Swapping residues in a nanobody against a nucleotidyl transferase domain protein

The target is a polymerase nucleotidyl transferase domain-containing protein from Betaproteobacteria: MLDLTPRQKAEVCAIVDAHLGRSRVRVFGSRAQRRAKPFSDLDLLVLGAPLGAALRGTLEEAFDESDLPFRVDIAEAALLSPAFRAAIEPQALPLG

The starting binder is a 123-residue nanobody: QVKLEESGGGSVQAGGSLRLSCAASGHIDPGDAWGWFRQVPGKEREGVARISVGSGSTWYADSVRDRFTISQDNAKNTVYLQMNSLKLEDTAIYYCTLIKDKDGPGADEEWVWGQGTQVTVSS

Folding the sequences together gives this model.
């Protein structure tokens, strides 16, 4: 269970589906561990191939223009160290 | 260590206005964010407004949208909350917070809190 209200989850899903599809995205960090504070970041893990600068910028802009009370921090699995991936993958949850 | 000092609270009649200020005495980074929270005794602290230091992007709770405005003056390390059209239900202790940018993906933010300032709205 993610630390997101239904309205917040719907907004995140709408943005992700418009550009990637939610099957490529997992949530980690405090919102996946049910310990987030109201303005805590939403940490997204993008699976598979790297996004590229244009798509990454488009996603960041879409989240910045959204009505979410937090910053959305996008981490790309293809760009993370193996050690970091091993640390976060067990806790990562599907967007749903 | 960053310290926060709120000012501007007080008593006002419904329909009136107040402006809260909060000054930081330490370093503020573009990745940081300012927040205002409020708390009515016996209830949970709730987020009121947030502004990103670097981008200036804002967020407001539905209960205050279009009545409250968060703004910042980076030269003075100061955040403001302009509260217009005040209602009885806006009575609360208001806290400013500085949310320090986290150290990497998935890390927790460090939250620095002010002491709080009372806002009392009367009919």

The site consists mostly of target loops. It offers a hydrophobic patch (P38, F39, L68, P69, F70), an acidic cluster (D41, D43, D73) beside R71, and two more aromatic rings (F28, F84). The nanobody meets it with CDR2, CDR3 and some framework residues. Nothing is measured in a lab: the structures and the effect of every swap are computed predictions.

Each step changes the parent sequence, meaning the best design so far. Numbering runs sequentially along each chain rather than by an antibody scheme, and residues below belong to the binder unless marked as the target's.

Step 1 is R50Y/W59Y/G106S, which probably leaves the modelled binder holding the target far less tightly. In the parent, R50 and W59 of CDR2 both lie against target F39, W59 also covers target L68 and P69, and the G106 backbone hydrogen-bonds to target D43. The variant has no reliable pose, so no single swap can be blamed.

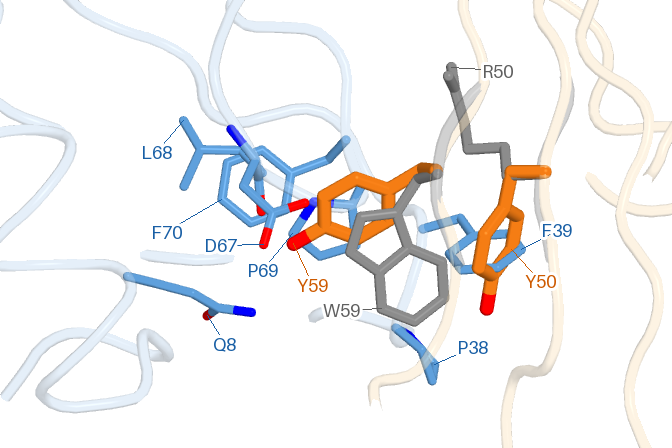
R50Y and W59Y laid onto the parent's pose near target F39, L68 and P69, with old side chains gray, new ones orange and target residues blue. Dashes in these pictures mark polar contacts in a single prediction; the text follows the consensus of the predictions, so the two can differ.

In step 2, D101W/K102E/E109T greatly weakens predicted binding. The parent's K102, in CDR3, forms salt bridges with target D41, D43 and D73, while D101 pairs with target R71 and E109 contacts target S40 and D41. The new contacts are uncertain, but a glutamate facing three aspartates would plausibly be repelled.

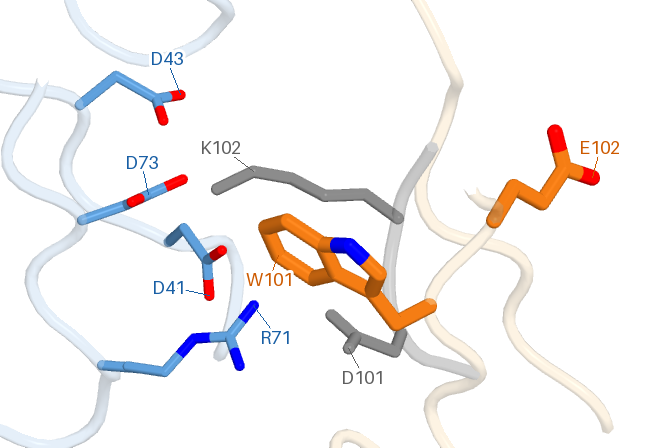
K102E and D101W laid onto the parent's pose, with target D41, D43, R71 and D73.

Step 3, R50S/W59Q/D101T, appears in this model to leave the binder much worse at binding. No dependable pose emerges. Smaller polar residues would likely cover less of the target's hydrophobic patch, and threonine cannot keep the salt bridge to target R71.

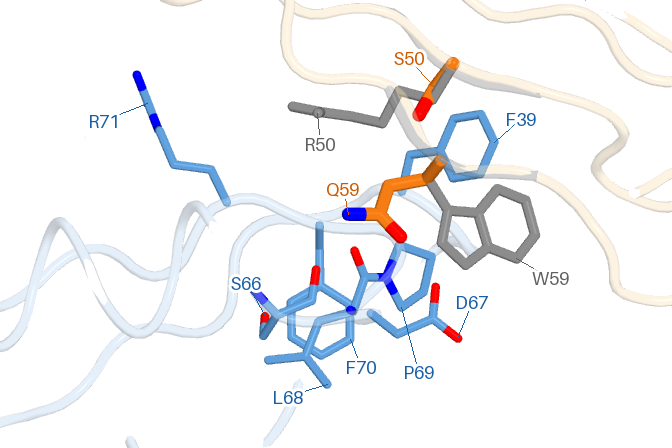
W59Q and R50S laid onto the parent's pose, with target F39, L68 and P69.

Step 4 is I99F, and the predicted grip is probably much looser. I99 in CDR3 rests against target F39. The variant cannot be placed with confidence, perhaps because the larger ring does not fit the space that isoleucine fills.

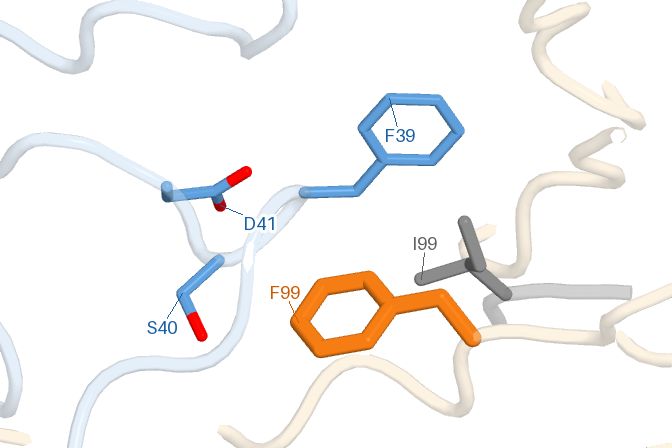
I99F with target F39, S40 and D41.

In step 5, R50E/K102Y/P105Y sharply weakens computed binding. The swaps put an acid beside target F39, remove the positive charge facing the acidic cluster, and replace the proline that sits against target F28 and F84. Any of these could matter, and there is no trustworthy pose to consult.

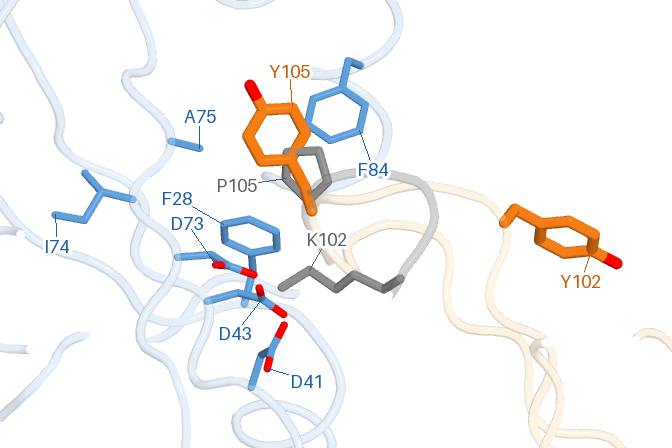
P105Y and K102Y with target F28, F84, D41, D43 and D73.

Step 6, P30N, appears in this model to make the binder better at binding. Neither proline nor asparagine at this CDR1 position keeps a steady contact with the target, so the contacts do not explain the gain. P30N joins the parent sequence.

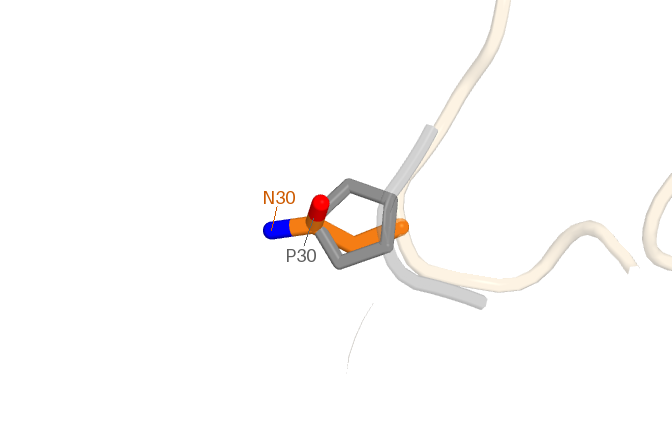
P30N, with no target residue close enough to draw.

Step 7 is E109N, which probably leaves the modelled binder attached less tightly. Asparagine keeps the hydrogen bond to the backbone of target D41 and removes a negative charge near that acid, but it loses glutamate's packing against target S40 and D41. The lost packing may outweigh the charge relief in this parent, which keeps E109.

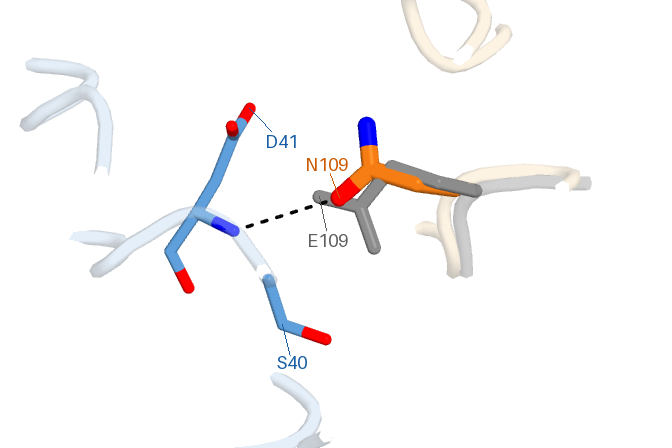
E109N with target S40 and D41.

In step 8, R50Y/G106R/D108W greatly weakens predicted binding. Besides changing a neighbour of target F39, it removes the salt bridge from D108 to target R35 and adds bulk where the G106 backbone meets target D43. Crowding is possible, but the pose is too uncertain to tell.

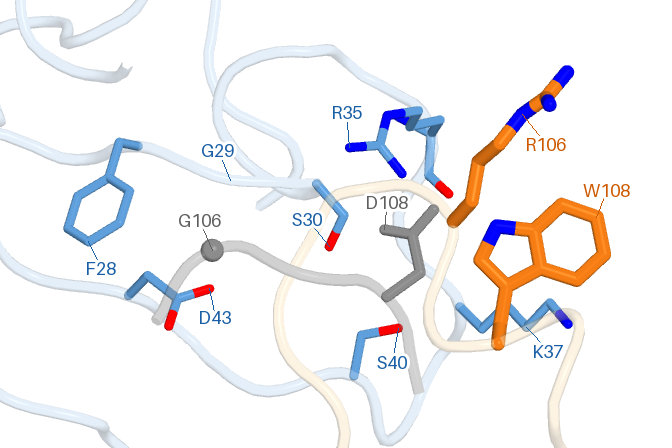
D108W and G106R laid onto the parent's pose, with target F28, R35 and D43.

Step 9, W59I/I99V/W111Y, appears in this model to leave a far poorer binder. All three original side chains touch target F39, and W111 also lies against target K37. No reliable pose results, which suggests that shrinking all three leaves too little surface around that phenylalanine.

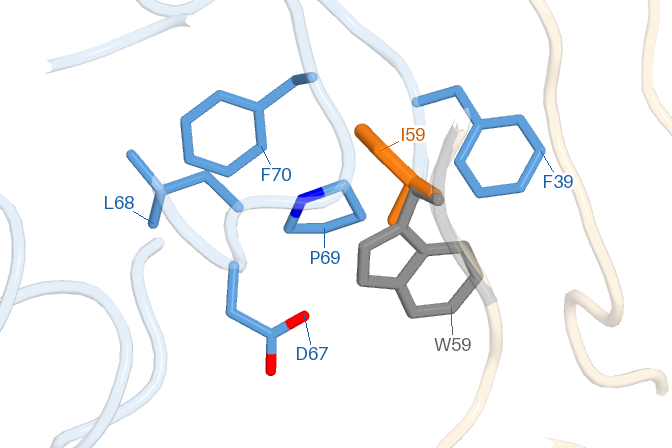
W59I laid onto the parent's pose, with target F39, L68 and P69.

Step 10 is D32Q, and predicted binding is probably less tight. Neither residue at this CDR1 position steadily touches the target. Framework R65 now sits near the like-charged target R7, but the contacts give no clear explanation. D32 stays.

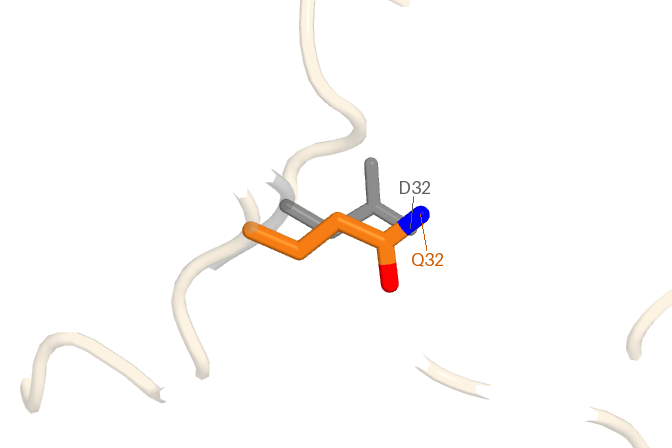
D32Q, with no target residue close enough to draw.

In step 11, G104Y strengthens predicted binding. Glycine has no steady contact here, whereas tyrosine reaches from CDR3 to target F84, and burying ring against ring plausibly supplies the gain. Elsewhere R50 picks up target F70, while like charges draw close: R65 to target R7, and D101 to target D41. The parent sequence now carries P30N/G104Y.

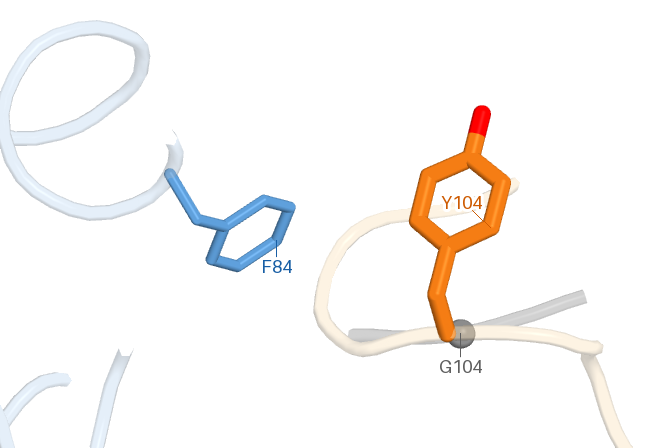
G104Y with target F84.

Step 12, W59E, appears in this model to make the binder much worse at binding. Tryptophan spans target F39, D67, L68 and P69. Glutamate yields no dependable pose, presumably because it trades that broad surface for a negative charge beside hydrophobic residues and an aspartate.

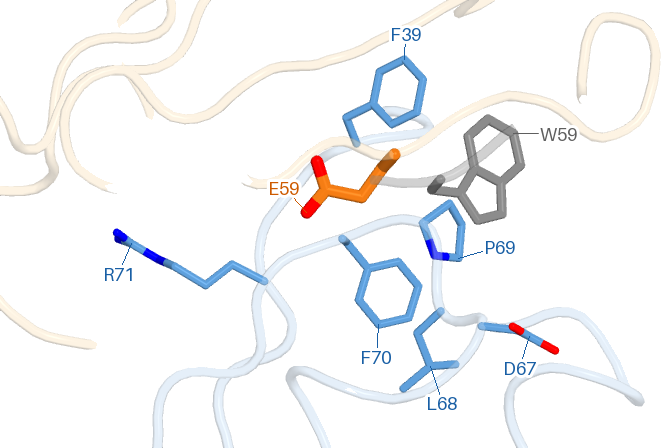
W59E with target F39, D67, L68 and P69.

Step 13 is K102N, which probably leaves the modelled complex far looser. Short, neutral asparagine cannot replace lysine's salt bridges to target D41, D43 and D73, and the variant's placement is uncertain. Because this swap comes alone, it points directly to the lysine's importance.

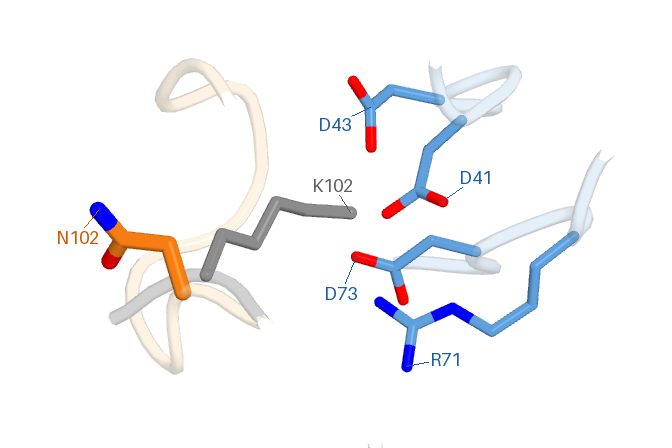
K102N with target D41, D43, R71 and D73.

In step 14, D101S/E109N/W111F strengthens computed binding. S101 gives up the salt bridge to target R71 and has no steady contact. N109 packs against target D41 and hydrogen-bonds to both its backbone and its side chain, while F111 keeps tryptophan's contacts with target K37 and F39. K102 now nestles against target D41 and is no longer close to target R71.

Removing two acids near target D41 may ease repulsion. Yet E109N alone is unfavorable in the parent of step 7, so either its effect depends on context or the other swaps outweigh it. All three enter the parent sequence together.

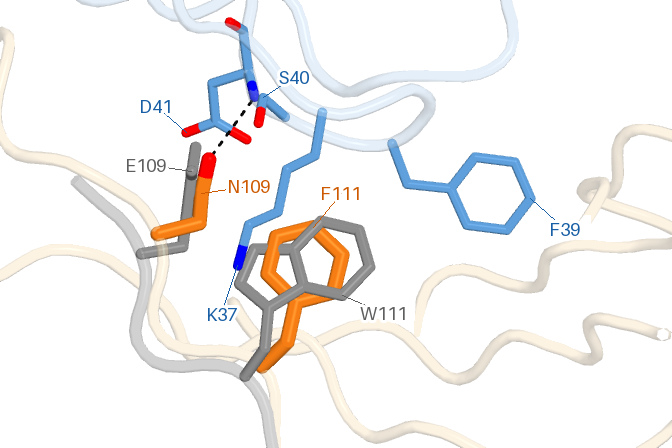
E109N and W111F with target K37, F39, S40 and D41.

Step 15, S57G/I99T/K102L, appears in this model to leave the binder far less able to bind. G57 loses serine's hydrogen bonds to target D64, T99 only grazes target F39, and L102 has no lasting contact with the acidic cluster. New packing of T97 against target F39 and F111 against target S40 apparently cannot compensate.

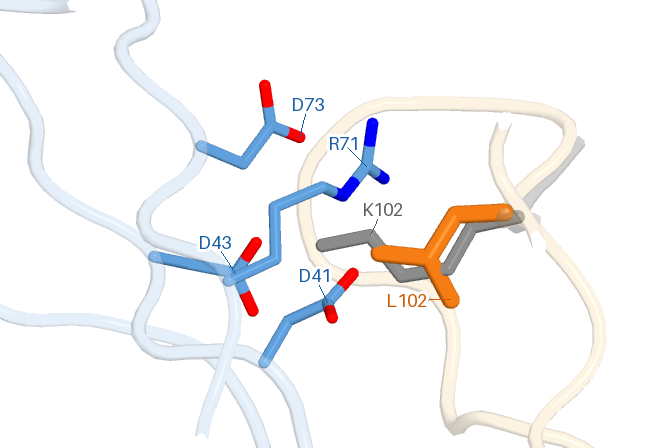
K102L with target D41, D43, R71 and D73.

Step 16 is R50V/D108Y/N109T, and the predicted hold is probably much weaker. In the parent these positions pack against target F39 and F70, pair with target R35, and hydrogen-bond to target D41. With all three changed and no reliable pose, the cause remains open.

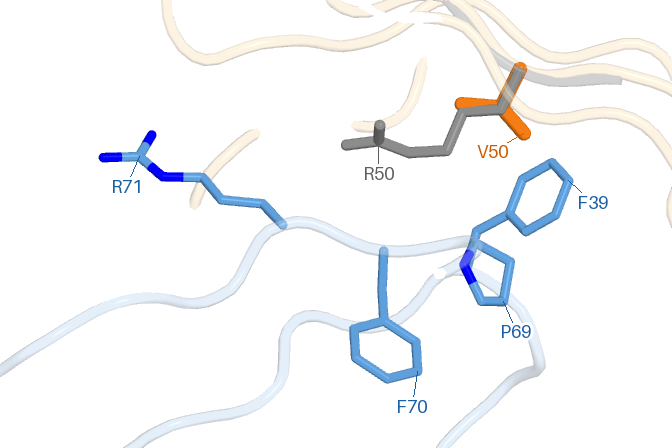
R50V laid onto the parent's pose, with target F39, P69 and F70.

In step 17, R50M greatly weakens predicted binding. Methionine keeps arginine's contacts with target F39 and F70 and adds target P69, but S55 and S57 lose hydrogen bonds to target D64. Arginine may help position CDR2 in a way that hydrophobic packing alone does not.

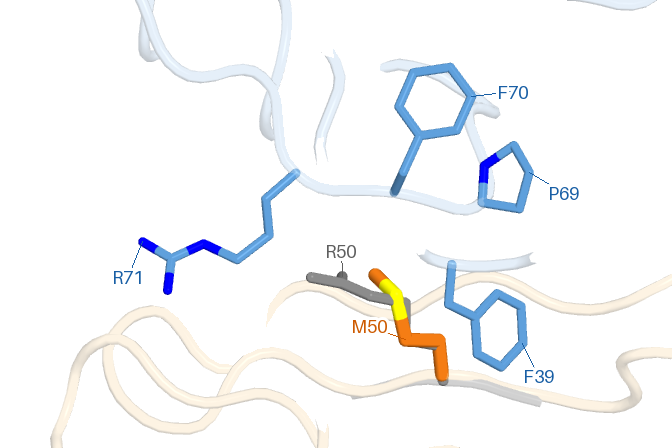
R50M with target F39, P69, F70 and R71.

Step 18, G35I, appears in this model to make the binder worse at binding. Isoleucine presses against target F39, which glycine only brushes. However, F37 loses target P38, R50 loses target F70, and S55 loses its hydrogen bond to target D64, suggesting that the added bulk displaces its neighbours.

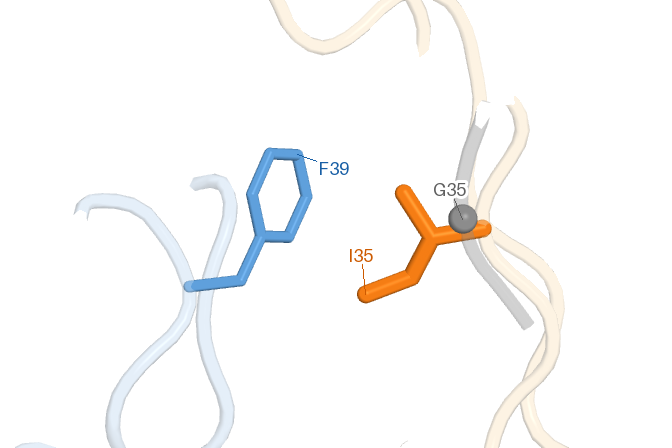
G35I with target F39.

Step 19 is S52H/W59Y/D108Y, which probably leaves the modelled binder bound far less tightly. H52 trades a glancing contact with target D64 for one with target R71, and Y59 keeps tryptophan's partners. Y108 exchanges the salt bridge to target R35 for packing against target S30, Q33 and R35, with hydrogen bonds to the latter two. R50 gains a hydrogen bond to the backbone of target P69 but loses target F70, and S55 loses its bond to target D64. The lost interactions may be worth more than the new ones, though the contacts do not clearly explain so large a drop.

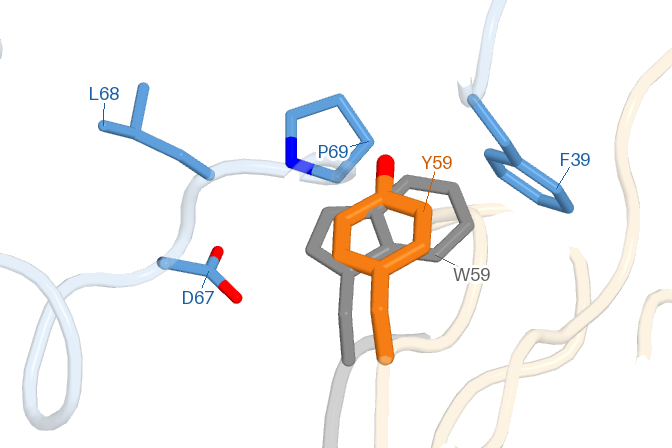
W59Y with target F39, D67, L68 and P69.

The best design is the one from step 14, carrying P30N/D101S/G104Y/E109N/W111F. It is predicted to bind far better than the start, with a confidently modelled interface: QVKLEESGGGSVQAGGSLRLSCAASGHIDNGDAWGWFRQVPGKEREGVARISVGSGSTWYADSVRDRFTISQDNAKNTVYLQMNSLKLEDTAIYYCTLIKSKDYPGADNEFVWGQGTQVTVSS

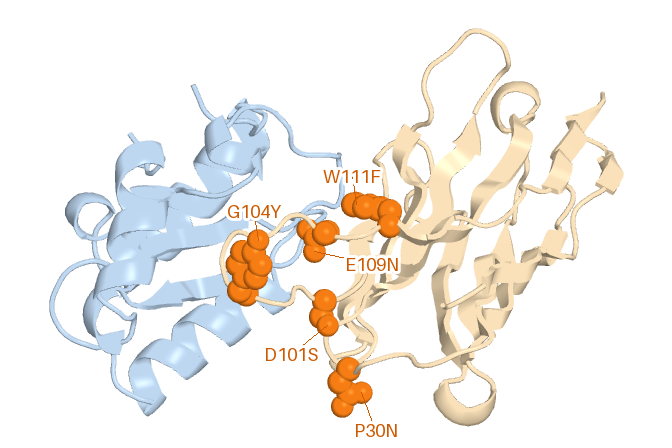
The final complex, with the target pale blue, the binder pale orange and the side chains that differ from the start as orange spheres.

The predictions favor a binder that surrounds target F39 and answers the acidic cluster with a positive charge. Single swaps give the clearest support to arginine at 50, a broad tryptophan at 59, a compact hydrophobic isoleucine at 99 and lysine at 102. They also favor tyrosine at 104 against target F84 and, for reasons the contacts do not reveal, asparagine at 30 and aspartate at 32. Neutral polar residues at 101 and 109 with phenylalanine at 111 are favored as a set. The serines at 55 and 57 facing target D64, the G106 backbone at target D43 and the D108 salt bridge to target R35 look worth keeping, although no step isolates them.

The predictions disfavor removing the charge at 102, placing an acid at 59, adding bulk at 35 or 99, and shrinking several residues around target F39 at once. Extra contacts tend not to pay when they cost the hydrogen bonds between CDR2 and target D64.